# Mutating a nanobody against a bacterial peptidyl-prolyl cis-trans isomerase

An arginine projects from a β-strand of the target, a bacterial peptidyl-prolyl cis-trans isomerase, into a site it shares with hydrophobic side chains and polar loops.

Target sequence: MTVELYADRVPLTVENFVNLARAGFYDGTTFHRVISGFMAQGGDPTGTGTGGPGYQFGDEFHPSLRHDGAGILSMANAGPGTNGSQFFLTFGPTPHLDNKHSVFGKVTDGMDVLRSIRERDPRDREPGDKIETIEINES

Starting nanobody (VHH) sequence: QVQLVESGGGLVQAGGSLRLSCAASGIISSESDLAWYRQDPGKQRALVARIYDMGFIKYDDSVKGRFTISRDNAKNTVHLQMNSLKPEDTAVYYCNAYREYSGDDYWGQGTQVTVSS

The predicted pose of the binder on its target:
Amino acid sequence: MTVELYADRVPLTVENFVNLARAGFYDGTTFHRVISGFMAQGGDPTGTGTGGPGYQFGDEFHPSLRHDGAGILSMANAGPGTNGSQFFLTFGPTPHLDNKHSVFGKVTDGMDVLRSIRERDPRDREPGDKIETIEINES
Amino acid sequence: QVQLVESGGGLVQAGGSLRLSCAASGIISSESDLAWYRQDPGKQRALVARIYDMGFIKYDDSVKGRFTISRDNAKNTVHLQMNSLKPEDTAVYYCNAYREYSGDDYWGQGTQVTVSS
């Protein structure tokens, strides 16, 4: 699965994601919360939804970046200014999340992989589908 | 601490309606998932309806078009409007509040719904 990151429009959010990915922070993490017809959420090393990188940072909204389709990469949070490491990928439009969650990328290849991620509630015993690693490529 | 108390259950004839209410004794965050579950004797609780913290709503297929879940954050309440009730809807109904970011998982004591034919 290949994702484009919008470093020019949301540089702080993209920098956070890239730094965590390069440090191996996301290696072996899971999609711990997956809701069919809505989104797949991951990026928590605990796999429970309660974890993060040990810090929080502010929201970063850009007028041209909206939850307007499937494959939108956006930050999960627990309210305004609570971004950490958790992110989600949409299965379709979620415009009610605009200006509440920071959009920072989009799937450009591998939507079939995204749609294959198993539905999961965070309270389930079985672990979610795994992220082996995230490779960062600059062009 | 949050305590959840269900009300509005009772006996109703088939085709009738009930409105279940769930009141919280503490603060339920707007970032909590709110749900109604049902339990049949000898079975595990089954999801009836859930409203997620991000606003997405999920219904069990058997209740789609008949039941409506709603939340009132100002009153710390969640409701289940149950229309076109069937005898198969007879169960104990439980309110659930779950906040992913804290792991908080609160349950009420349940309210009996009985639908006569």

Numbering runs sequentially along each chain rather than by an antibody scheme. All structures and binding outcomes here are computer predictions, not measurements.

That arginine, target Arg33, starts out in salt bridges with binder Asp33 (CDR1), Asp53 (CDR2) and Glu100 (CDR3). Binder Tyr52, Met54 and Phe56 in CDR2 cover a hydrophobic patch that includes target Ile35, Phe38 and Leu97. Binder Asn96, Tyr98 and Asp105 in CDR3 gather around target Arg123, on a loop. Each candidate is built on and compared with the best design so far, called the template.

## Candidate 1: Asp53→Gln, Gly103→Gln, Asp105→Asn

Predicted binding by this variant trails that of the template by a wide margin. The model cannot place it reliably, so its contacts are unknown. Neutral amides replace the acids that pair with target Arg33 and Arg123, a plausible cause, though added bulk at binder position 103, near target Thr50, may also matter.

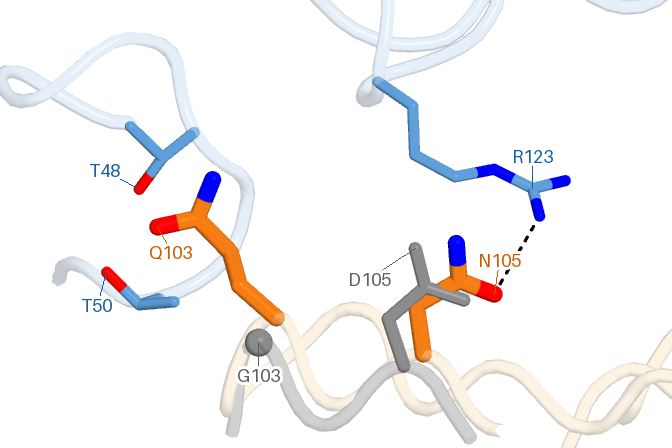
Gly103→Gln and Asp105→Asn near target Thr48, Thr50 and Arg123, with old side chains gray, new ones orange and target residues blue. These views use one predicted model apiece and draw its polar contacts as dashes; the text follows the consensus of the predictions, so the two can differ.

## Candidate 2: Phe56→His, Tyr98→His, Arg99→Lys

With these mutations, binding would probably be severely compromised, according to the model. No dependable pose emerges. In the template, binder Phe56 lies against target Ile35, Gly37 and Phe38, and binder Tyr98 against target Pro122 and Arg123. Smaller, more polar histidines may cover these surfaces poorly. Binder Arg99 only grazes target Ala78.

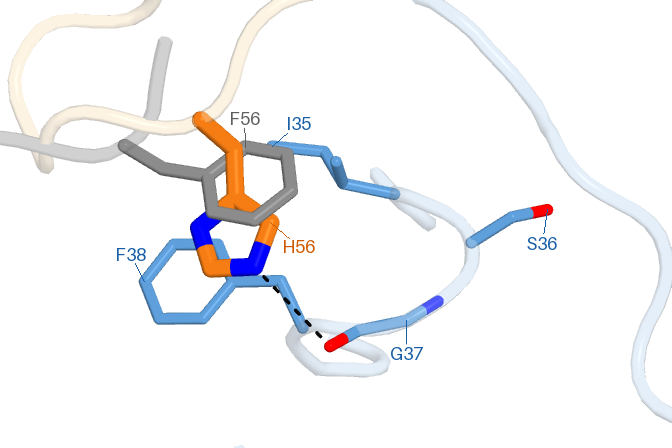
Phe56→His beside target Ile35, Gly37 and Phe38.

## Candidate 3: Arg99→Asn, Ser102→Arg

This CDR3 variant shows better predicted binding and becomes the template. Neither side chain explains why: binder Asn99 makes no lasting contact, and Arg102 brushes target Thr50 just as serine does. The benefit may be indirect, since binder Tyr101 gains a hydrogen bond to target Gln41, binder Glu31 reaches target Gly79, and binder Glu100 shifts its packing from target Gly49 to Arg33.

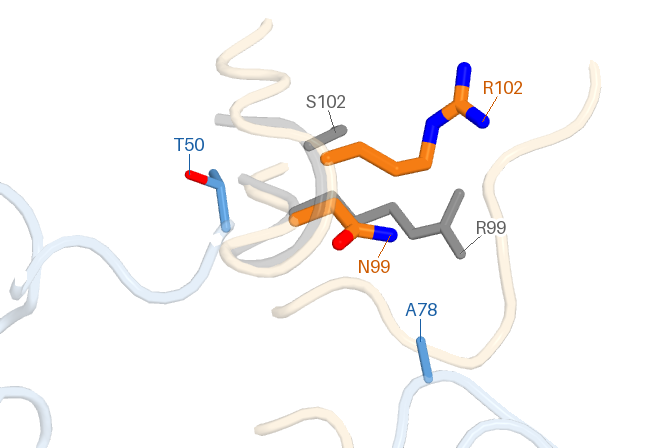
Ser102→Arg and Arg99→Asn with target Thr50 and Ala78.

## Candidate 4: Arg50→Asp, Tyr98→Gln

When this pair is introduced, the computed verdict is a large impairment, and the binder finds no convincing placement. Binder Arg50 in CDR2 has mixed surroundings in the template, pairing with target Asp121 while sitting near the like-charged Arg123. Its charge reversal cannot be separated from the loss of the aromatic ring against target Pro122 and Arg123.

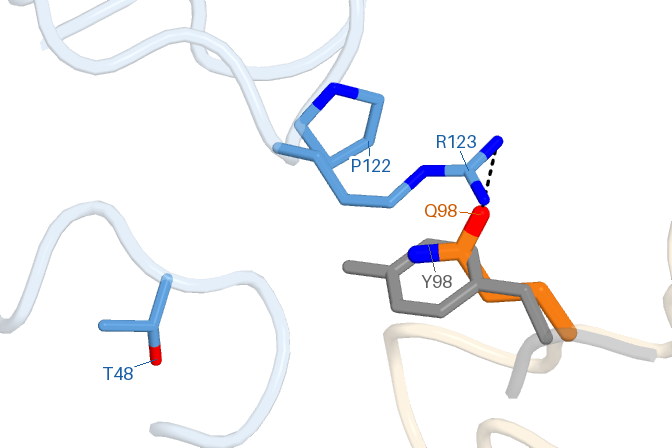
Tyr98→Gln beside target Pro122 and Arg123.

## Candidate 5: Glu31→Asn, Glu100→Lys

The modelled effect of these mutations on target engagement is a sharp reduction. Lysine at binder position 100 gives up hydrogen bonds to target His32 and Gln41 and replaces the Arg33 salt bridge with a meeting of positive charges. That repulsion probably outweighs the new hydrogen bond from binder Asn31 to the backbone of target Ala78.

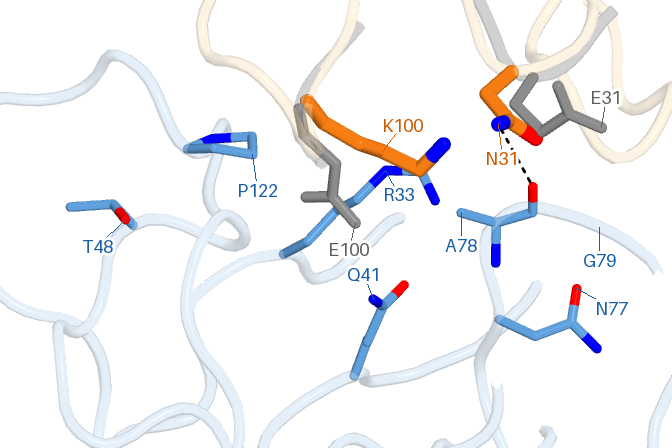
Glu100→Lys and Glu31→Asn with target Arg33, Gln41 and Ala78.

## Candidate 6: Asp53→Leu, Arg102→Lys

This variant is expected to bind more weakly than the template. Binder Leu53 forfeits the salt bridge to target Arg33 and finds no stable contact in exchange, while binder Glu31 slips off target Ala78 and Gly79. Binder position 102 stays peripheral, so the lost charge pair seems the likelier cause.

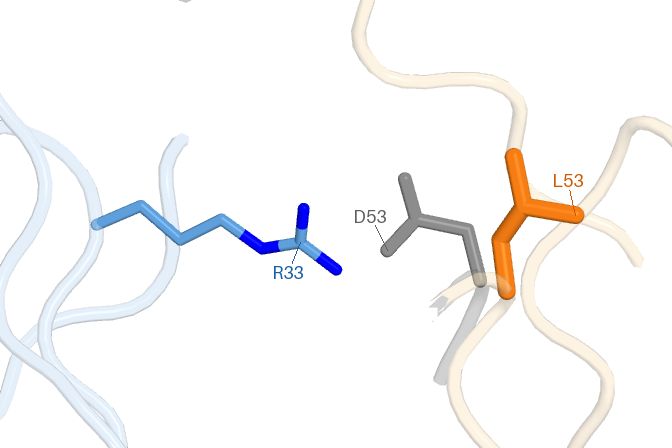
Asp53→Leu beside target Arg33.

## Candidate 7: Glu31→Asn, Asp53→Gly, Met54→Glu

Predicted binding by this variant surpasses that of the template, and all three mutations carry forward. Binder position 53 again loses its salt bridge to target Arg33, but now binder Glu54 supplies one. Glutamate also keeps methionine's packing against target Phe38 and Leu97 and the backbone hydrogen bond to His96, though not the contact with Phe88. The acid can apparently move one position along CDR2.

Binder Asn31 trades packing for a hydrogen bond to the backbone of target Ala78, and binder Glu100 gains a backbone hydrogen bond with target Thr50, so the credit cannot go to one mutation.

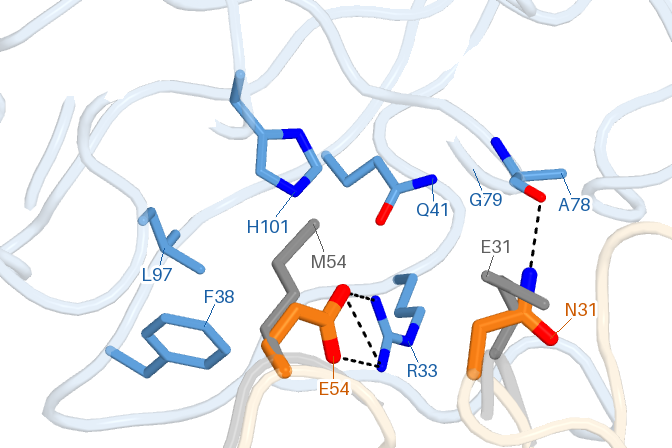
Met54→Glu and Glu31→Asn with target Arg33, Phe38, Ala78 and Leu97.

## Candidate 8: Tyr52→Val, Phe56→Val, Asp105→Pro

Making these mutations would, by prediction, badly compromise binding. The model settles on no clear pose. Valines probably lack the reach of the two rings over target Ile35 and its neighbours. Proline removes the charge that pairs with target Arg123 and may also distort CDR3.

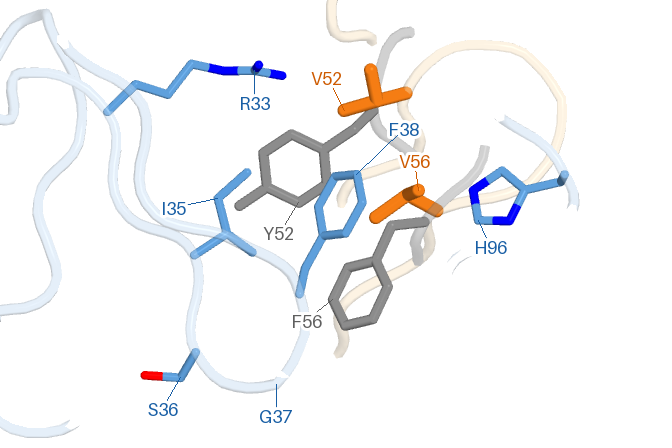
Phe56→Val and Tyr52→Val, laid onto the template's pose, with target Ile35, Gly37 and Phe38.

## Candidate 9: Arg50→Tyr, Phe56→Tyr, Asp105→Ser

This variant shows much poorer computed binding. Binder Tyr56 keeps the phenylalanine's packing and adds a hydrogen bond to the backbone of target Gly37, while binder Tyr50 hydrogen-bonds to target Arg123. However, the salt bridges to target Asp121 and Arg123 both disappear, with binder Ser105 scarcely reaching the arginine. The new hydrogen bonds seem a poor exchange for charge pairs.

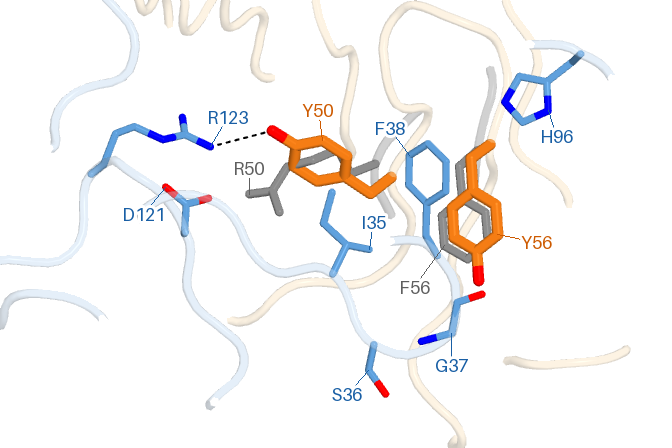
Phe56→Tyr and Arg50→Tyr with target Gly37, Phe38, Asp121 and Arg123.

## Candidate 10: Asn31→Gln, Glu54→Arg, Tyr98→Ile

With these three introduced, the predicted verdict is severe impairment, with no trustworthy pose to inspect. Binder Arg54 would put a positive charge where glutamate pairs with target Arg33, and binder Ile98 offers no flat face to target Pro122 and Arg123. The longer amide at binder position 31 may also miss the backbone of target Ala78.

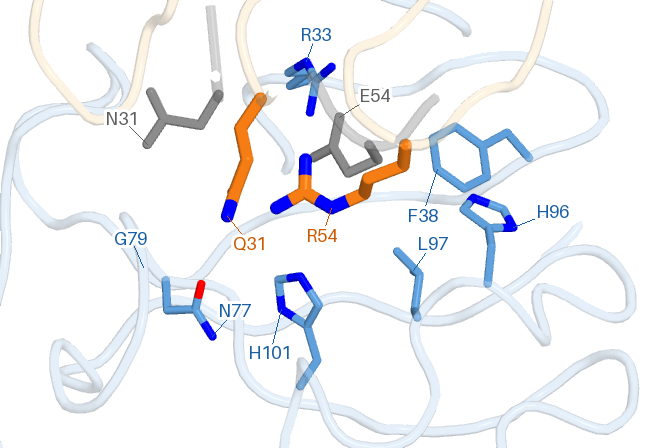
Glu54→Arg and Asn31→Gln with target Arg33, Phe38, Asn77 and Leu97.

## Candidate 11: Tyr52→Lys, Glu54→Val, Tyr98→Arg

Modelled target engagement by this variant falls far below the template's, and its placement is uncertain. Two packing rings become cations, and an acidic partner of target Arg33 is removed. Such a positive shift probably suits a site bearing Arg33 and Arg123 badly.

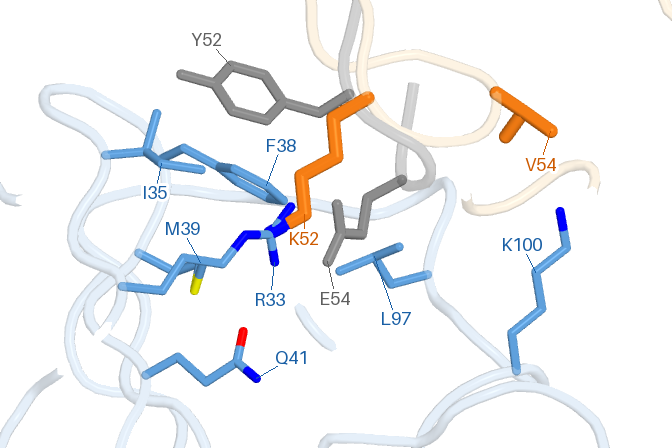
Glu54→Val and Tyr52→Lys, laid onto the template's pose, with target Arg33, Ile35, Phe38 and Leu97.

## Candidate 12: Gly103→Arg, Asp105→Asn

This variant is expected to bind far more weakly than the template. Binder Arg103 gains packing against target Thr48 and Thr50, but binder Glu100 loses its backbone hydrogen bond with Thr50. Binder Asn105 holds target Arg123 by a hydrogen bond instead of a salt bridge. As in candidate 1, the missing charge, the loss of glycine or both could be responsible.

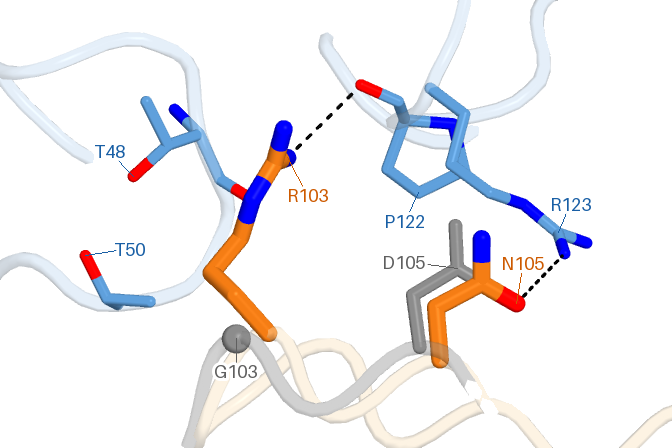
Gly103→Arg and Asp105→Asn with target Thr48, Thr50 and Arg123.

## Candidate 13: Glu54→Asp, Tyr98→Gly

Computed binding by this variant lags far behind the template's, and no reliable complex forms in the model. Glycine strips away the side chain that rests on target Pro122 and Arg123. Binder Asp54 keeps its charge but may be too short to serve both target Arg33 and the hydrophobic patch.

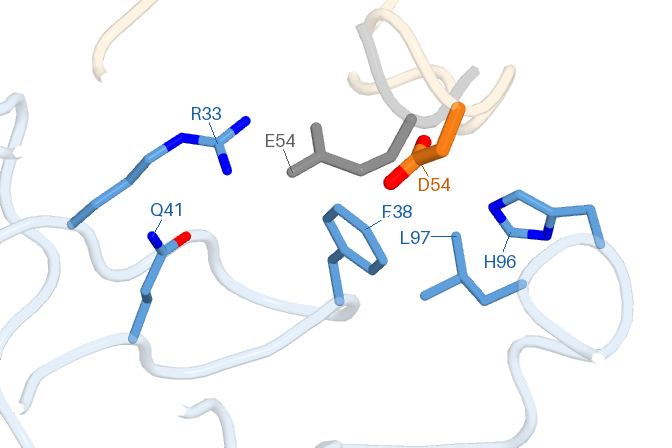
Glu54→Asp among target Arg33, Phe38 and Leu97.

## Candidate 14: Arg50→Glu, Glu100→Gln

With both mutations, binding is predicted to improve, and this candidate becomes the template. The contacts do not readily explain the gain. Binder Gln100 lies against target Arg33 and keeps the hydrogen bond to Gln41, but loses the salt bridge and the links to target His32, Gly49 and Thr50. Binder Glu50 now faces a like charge in target Asp121. Relief of the repulsion between binder Arg50 and target Arg123 may help, although candidate 4 also removes that arginine and fares badly alongside Tyr98→Gln.

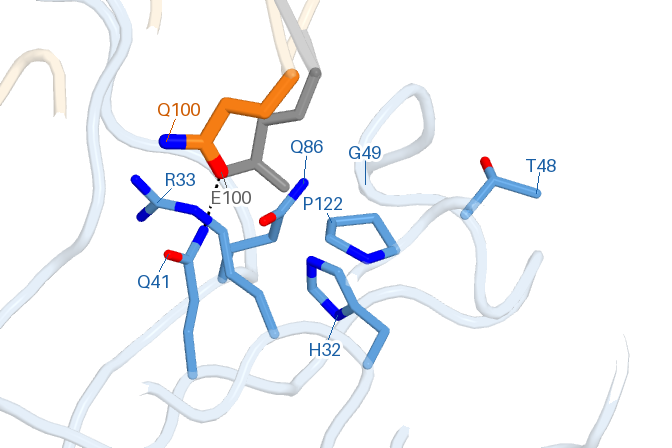
Glu100→Gln with target His32, Arg33 and Gln41.

## Candidate 15: Tyr52→Phe, Asn96→Pro

This variant shows poorer predicted binding. Binder Phe52 still rests on target Ile35, whereas binder Pro96 loses asparagine's hydrogen bond to target Arg123. That loss, or proline's constraint at the base of CDR3, is the more evident suspect, though a role for the tyrosine hydroxyl is not excluded.

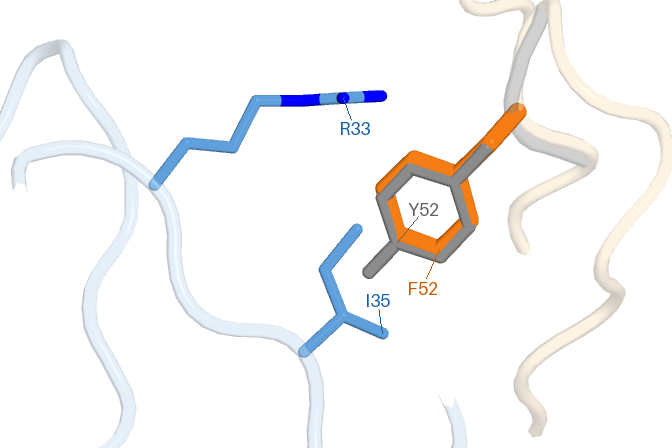
Tyr52→Phe beside target Arg33 and Ile35.

## Candidate 16: Tyr52→Val, Tyr101→Phe

Once this pair is introduced, the modelled verdict is impairment. Binder Phe101 still packs against target Asn77 and Ala78 but, lacking a hydroxyl, loses the hydrogen bond to the Asn77 backbone. Binder Val52 touches target Ile35 and Phe38, while binder Glu54 loses both Phe38 and its salt bridge to target Arg33. The ring at position 52 may therefore help to position that glutamate.

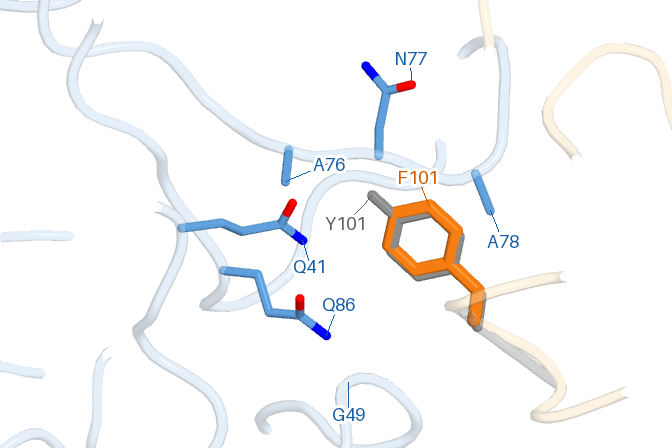
Tyr101→Phe with target Gln41, Asn77 and Ala78.

## Candidate 17: Tyr52→His, Phe56→Met, Asp105→His

This variant is expected to bind much more weakly than the template. Binder His52 retains contact with target Ile35, but binder Met56 reaches only target Phe38, giving up Ile35 and Gly37. Binder His105 touches and hydrogen-bonds to target Arg123 without a salt bridge. Thinner hydrophobic coverage and the lost charge pair may both contribute.

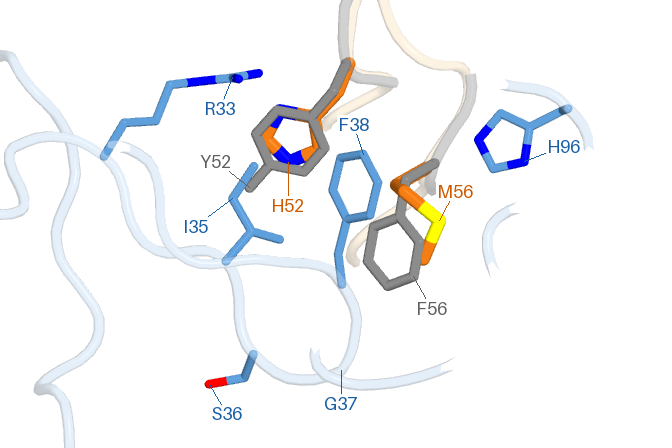
Phe56→Met and Tyr52→His with target Ile35, Gly37 and Phe38.

## The final template and what this target wants

The best design is candidate 14, whose predicted binding is far better than that of the starting nanobody. It carries Glu31→Asn, Arg50→Glu, Asp53→Gly, Met54→Glu, Arg99→Asn, Glu100→Gln and Ser102→Arg.

Final sequence: QVQLVESGGGLVQAGGSLRLSCAASGIISSNSDLAWYRQDPGKQRALVAEIYGEGFIKYDDSVKGRFTISRDNAKNTVHLQMNSLKPEDTAVYYCNAYNQYRGDDYWGQGTQVTVSS

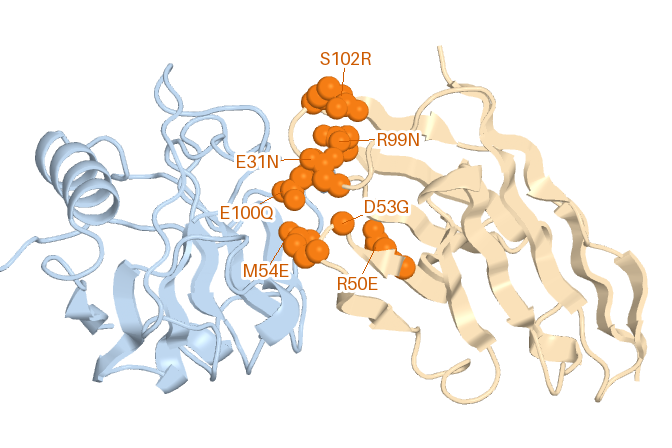
The final complex, with the target pale blue, the binder pale orange and side chains that differ from the start as orange spheres.

Because every candidate combines mutations, the preferences of single positions are inferences. The predictions favor acidic partners for both target arginines: binder Asp33 and Glu54 for Arg33, and binder Asp105, supported by Asn96, for Arg123. Binder position 100 accepts neutral glutamine, at least alongside Glu50.

They also favor aromatic rings at binder Tyr52 and Phe56, over the target patch around Ile35 and Phe38, and at binder Tyr98, against target Pro122 and Arg123. Binder Asn31 and Tyr101 supply hydrogen bonds to the target backbone at Ala78 and Asn77, respectively. Binder Lys58 pairs with target Glu119, though like binder Asp33 it is never varied.

The predictions argue against positive charges at binder positions 54 and 100, which face target Arg33, and against removing an acid there in CDR2 without supplying another. They argue most consistently against disturbing binder Phe56, Tyr98 or Asp105: every candidate that changes one of them is predicted to bind far more weakly.